The target is the UPF0033 domain-containing protein.

Target sequence: MTATGDPFPQPAKTLDCVGLYCPEPVFRTREEITSVPVGQILEVLADDPASESDIKSWAKHAGHELISIEKVKGGFRFLIRRLV

Starting minibinder sequence: SIDDEAIRLLQPGHMKMVMKDKNEMRKAVKFLEKHKGKMKLVPEDLVKELIAVIKEMIKSDSLDEREEIFEKFFRKNYDKVWAAVEKRMARKRQ

This is the structural model for those sequences.
Amino acid sequence: MTATGDPFPQPAKTLDCVGLYCPEPVFRTREEITSVPVGQILEVLADDPASESDIKSWAKHAGHELISIEKVKGGFRFLIRRLV
Amino acid sequence: SIDDEAIRLLQPGHMKMVMKDKNEMRKAVKFLEKHKGKMKLVPEDLVKELIAVIKEMIKSDSLDEREEIFEKFFRKNYDKVWAAVEKRMARKRQ
Repeated sequence: MTATGDPFPQPAKTLDCVGLYCPEPVFRTREEITSVPVGQILEVLADDPASESDIKSWAKHAGHELISIEKVKGGFRFLIRRLV
Repeated sequence: SIDDEAIRLLQPGHMKMVMKDKNEMRKAVKFLEKHKGKMKLVPEDLVKELIAVIKEMIKSDSLDEREEIFEKFFRKNYDKVWAAVEKRMARKRQ
């Protein structure tokens, strides 16, 4: 059970942006989330240091929920819930 | 290309790295002023506004204040910034 009461917090889709540089990870994230049903989660993997702020700022402006940013070996794992 | 570098300066992640050092911000202003009339993907008015924003950030010693100044610019110009990114990515797909 997650904090939101969701027992299965699995992403509907995973976008792999490892090896890509600003602005490509955030651009692809913006494109990909339109294929995720509203209410569901897009997972994004990226290793460009700029991606943390790029994706955070984009999600805030676009009105999506940035559930988490996990710093993993060599990069970041983002979980983003589509809200609109 | 000059459009590529301008597009990176419009993104929060790249600008966050640039804004840590006043010399890097001054280099960015110099670059933008030199090339503002020569860019094909980034409107000159947007470049002029970005120049003004970076100059305002240079006046501050607070990294948090610099981030807020840039965030206000980014929110105001969101559609124009993304139009430039979309044009750039369309060219790359050719």

All structures and binding outcomes described here are computed predictions, and none has been measured.

Where does the Q11→P variant land relative to the starting binder?

Prediction: Below it. Q11, in a binder loop, rests against target C22 and P23, whereas proline only grazes target P23 and D54. The binder's first helix also loses its hold, with I7 leaving target P23 and R8 leaving target C22. New packing of binder K16, R75 and E86 against target S53, H61 and F27, respectively, does not compensate. Proline's short, rigid ring probably reaches less far and reshapes the loop. The starting sequence remains the working design.

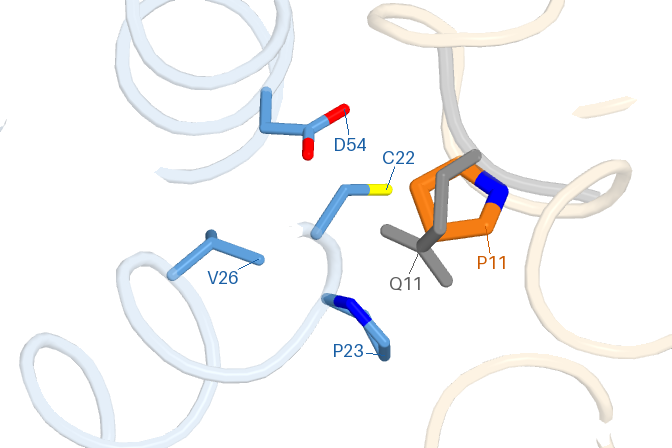
Q11→P is shown with target C22, P23, V26 and D54, with the old side chain gray, the new one orange and the target residues blue. The close-ups each come from a single predicted structure, whose polar contacts are dashed; the text counts only contacts that most of the models share.

Could V85→N weaken the interaction with the target?

Prediction: Yes, it likely does. V85, on binder helix 5, lies against the nonpolar rings of target P23 and F27. The asparagine variant cannot be placed reliably on the target, so its contacts are unknown. A polar amide is plausibly a poor match for a patch where it would give up water and find few hydrogen-bond partners. Valine stays.

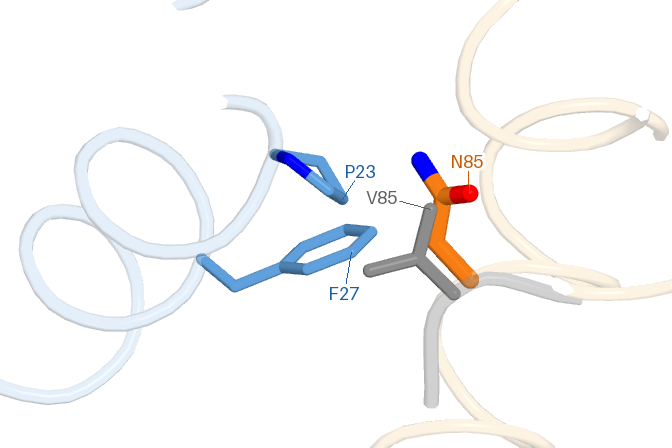
V85→N is shown with target P23 and F27.

After E86→W, how well does this binder bind?

Prediction: Probably less well than before. E86 on binder helix 5 forms a salt bridge with target R30, and tryptophan trades it for packing against target F27. That exchange alone need not explain the decline; the bulky double ring may also be awkward to accommodate here. The working design keeps glutamate.

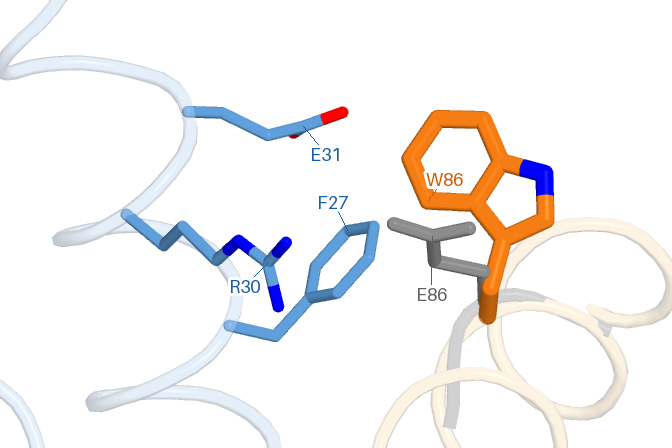
E86→W is shown with target F27, R30 and E31.

Where does Y78→D place the binder relative to the working design?

Prediction: On par. Y78 on binder helix 5 leans on target H61. Aspartate keeps that contact and adds a hydrogen bond to the histidine, while binder E86 picks up packing against target F27. These gains may offset the loss of the aromatic ring, but the substitution is not carried forward.

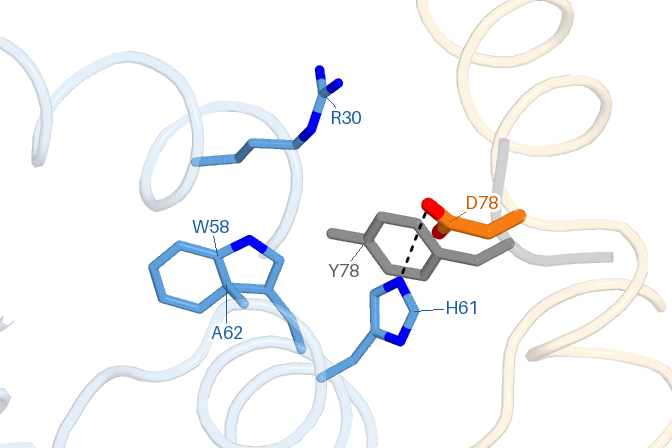
Y78→D is shown with target R30, W58, H61 and A62.

Could Y78→T loosen the binder's hold on the target?

Prediction: Unlikely; it should stay similar. Threonine gives up the contact with target H61 and finds no lasting replacement, although binder E86 again settles against target F27. Together with the aspartate variant, this suggests that the tyrosine ring is dispensable. With no advantage to the change, Y78 stays.

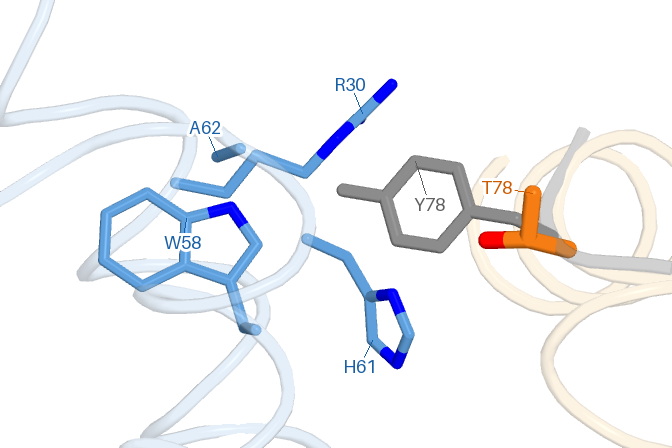
Y78→T is shown with target R30, W58, H61 and A62.

With R8→K in place, how well does the binder bind?

Prediction: Probably about as well as before. R8 on binder helix 1 lies against target C22, and lysine does the same. Both offer a long hydrocarbon stem with a positive tip, so either seems able to supply this contact. Arginine is retained.

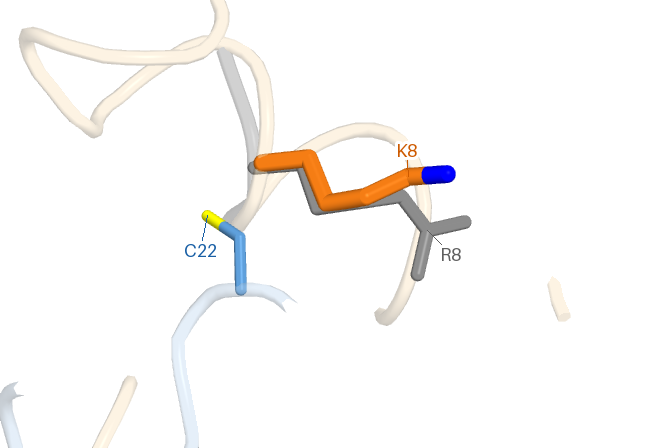
R8→K is shown with target C22.

How does the I7→V variant compare with the working design?

Prediction: About level with it. I7 on binder helix 1 sits against target P23, which valine, one carbon smaller, only brushes. This particular contact appears to contribute little, and the working design is unchanged.

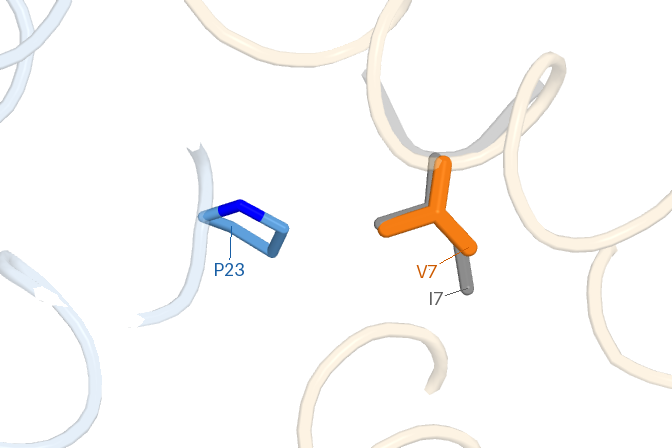
I7→V is shown with target P23.

Could E71→Q weaken the interaction?

Prediction: Probably not; it should remain much the same. E71 on binder helix 5 pairs its negative charge with target K60. Neutral glutamine loses that salt bridge and hydrogen-bonds to target S57 instead. One polar contact apparently stands in for the other, and E71 is kept.

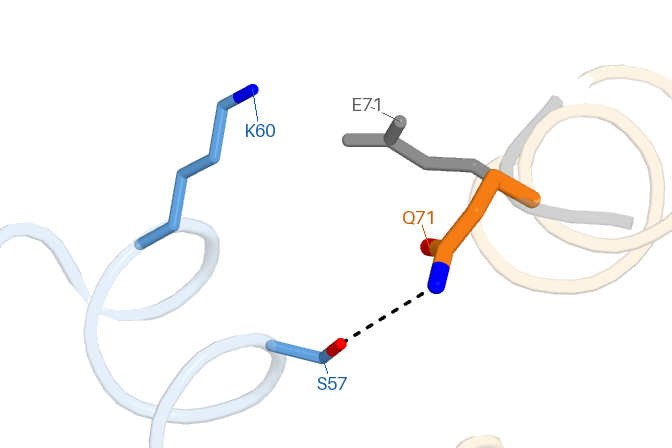
E71→Q is shown with target S57 and K60.

After E86→F, how well does the binder hold the target?

Prediction: Probably about as well as before. Like tryptophan, phenylalanine at this helix 5 position replaces the salt bridge to target R30 with packing against target F27. Since only tryptophan fares worse, ring size or shape may be the difference, though the contacts themselves do not distinguish the two. Glutamate remains.

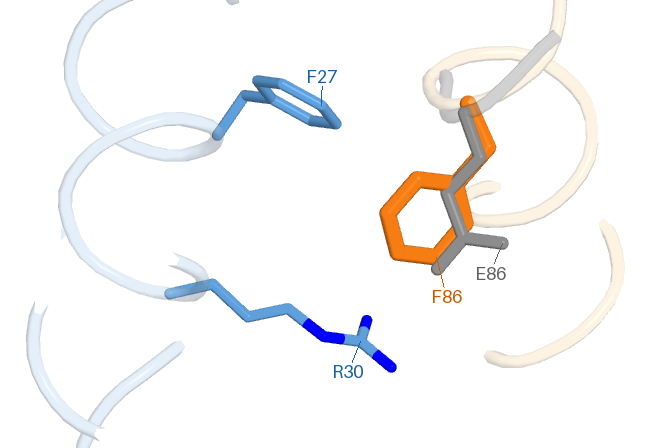
E86→F is shown with target F27 and R30.

Where does the K38→E variant land relative to the working design?

Prediction: On par. Position 38 lies in a binder loop, and neither lysine nor glutamate makes a persistent contact with the target. That is probably why even a charge reversal matters so little. The substitution is not adopted.

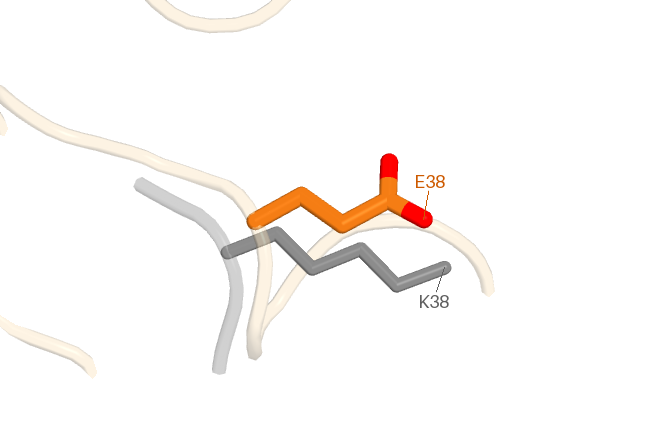
K38→E is shown with no target residue near enough to be drawn.

Could G13→R weaken the interaction with the target?

Prediction: Yes, and likely by a large margin. G13 on binder helix 2 hydrogen-bonds through its backbone to target D54. The arginine variant yields no dependable bound arrangement, so its contacts cannot be described. A reasonable inference is that glycine, with only a hydrogen for a side chain, lets the backbone approach so closely that arginine has no room. G13 stays.

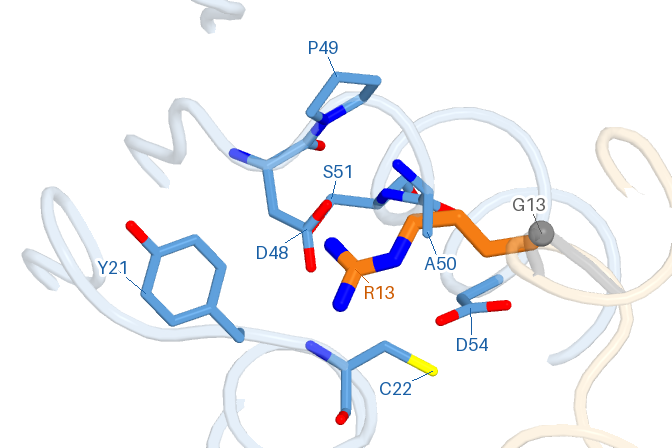
G13→R is laid onto the earlier design's pose, among target residues including Y21, C22, A50 and D54.

After Q11→M, how well does this binder bind?

Prediction: Probably better than before. Methionine preserves the binder loop's packing against target C22 and P23 and extends it to target D54. It is about as long as glutamine but nonpolar, which likely suits the cysteine and proline, and it has the flexibility that proline at position 11 lacks. Q11→M enters the working design.

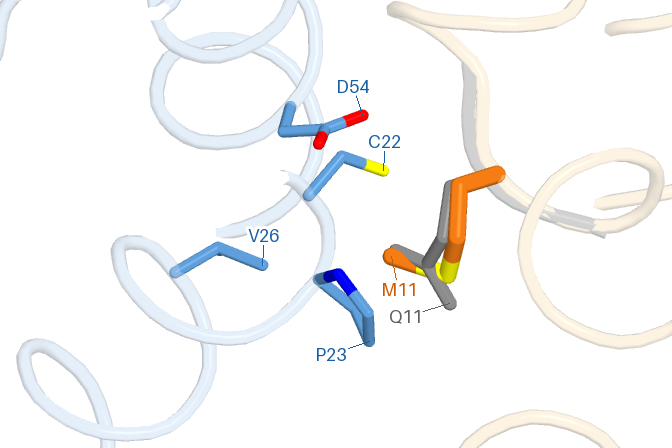
Q11→M is shown with target C22, P23, V26 and D54.

Where does adding R75→D leave the binder relative to the working design?

Prediction: Above it. R75 on binder helix 5 hardly meets target H61, whereas aspartate both nestles against it and forms a hydrogen bond. A short carboxylate can accept a hydrogen bond from the histidine ring, which may make it a better partner than a long, positive side chain. The working design now carries Q11→M/R75→D.

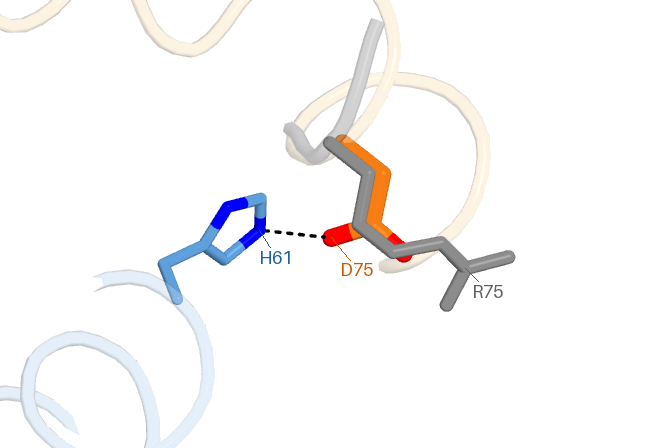
R75→D is shown with target H61.

Could R88→M weaken the interaction?

Prediction: Unlikely; it should strengthen it. R88 on binder helix 5 has no lasting target contact, but methionine settles onto target P23, probably extending the nonpolar cover around that ring. Binder R93 also comes close to the similarly charged target R28, a possible repulsion that does not cancel the gain. The working design becomes Q11→M/R75→D/R88→M.

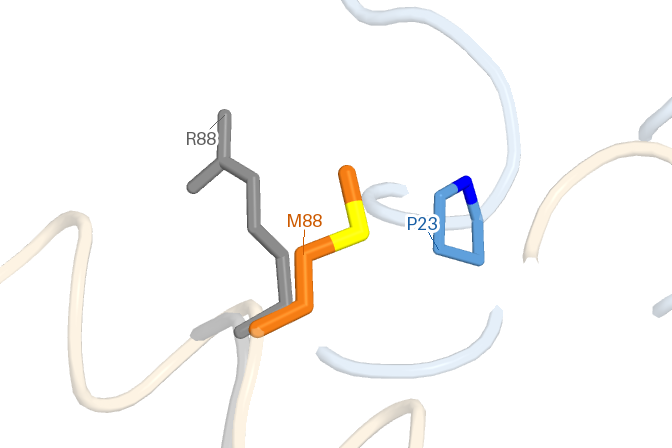
R88→M is shown with target P23.

With W82→Q added, how well does the binder bind?

Prediction: Probably about as well as before. W82 on binder helix 5 spreads across target V26, F27 and R30. Glutamine replaces that packing with a hydrogen bond to target R30, and binder E86 gains packing against the same arginine. These contacts may make up for the missing ring, so a large side chain is not necessarily an essential one. W82 is retained.

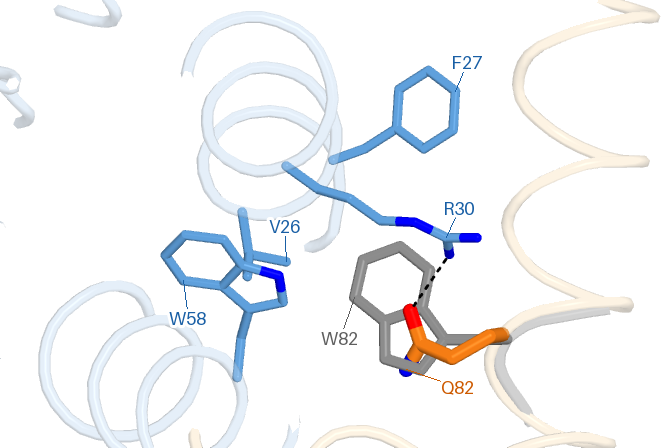
W82→Q is shown with target V26, F27, R30 and W58.

Where does the H14→M variant stand against the working design?

Prediction: On par. H14 on binder helix 2 only skims target C22, A50 and D54, and methionine skims A50 alone. Neither side chain seems engaged enough to matter much, so histidine stays.

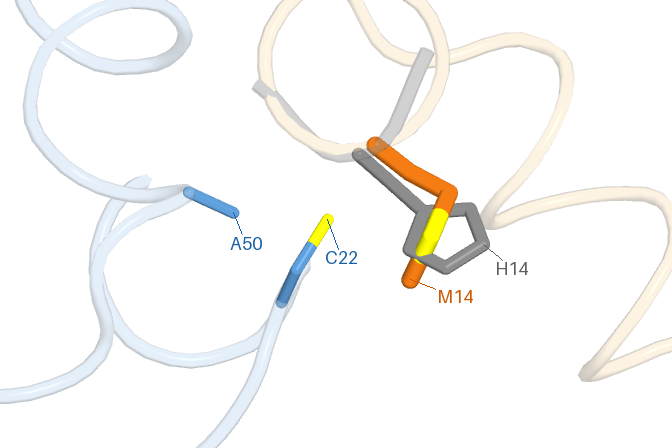
H14→M is shown with target C22 and A50.

The best design in the series carries Q11→M/R75→D/R88→M. It is predicted to bind far better than the starting binder, and its interface is modelled with confidence.

Final sequence: SIDDEAIRLLMPGHMKMVMKDKNEMRKAVKFLEKHKGKMKLVPEDLVKELIAVIKEMIKSDSLDEREEIFEKFFDKNYDKVWAAVEKMMARKRQ

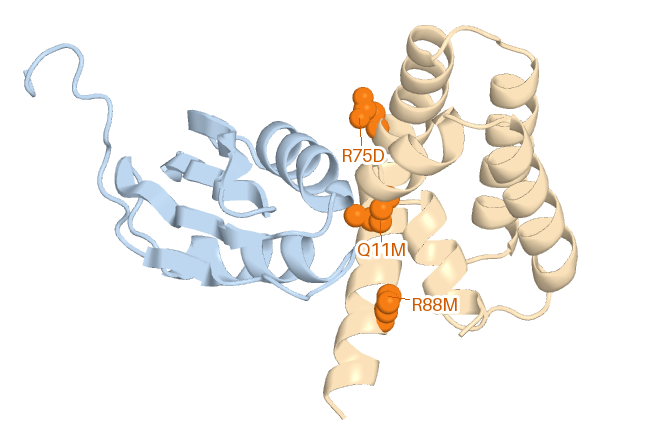
The whole final complex is shown with the target pale blue, the binder pale orange and the side chains changed by Q11→M/R75→D/R88→M as orange spheres.

The predictions favor a binder that surrounds target C22, P23 and F27 with nonpolar side chains. Flexible methionines suit binder positions 11 and 88, alongside V85 and the untested M89. Near target D54, they favor keeping glycine at binder position 13 with its backbone hydrogen bond. Opposite target H61, they favor aspartate, a short hydrogen-bond acceptor, over arginine at position 75.

The modelled interface also pairs binder E71, E86, K92 and R93 with target K60, R30, E24 and E31, respectively. Either of the first two salt bridges can be traded for another suitable contact, while the other two are untested. Binder positions 7, 8, 14, 38, 78 and 82 tolerate the substitutions tried without gaining from them. The choices to avoid, according to the predictions, are proline in the loop at 11, polar asparagine at 85, bulky tryptophan at 86 and, above all, arginine in place of glycine at 13.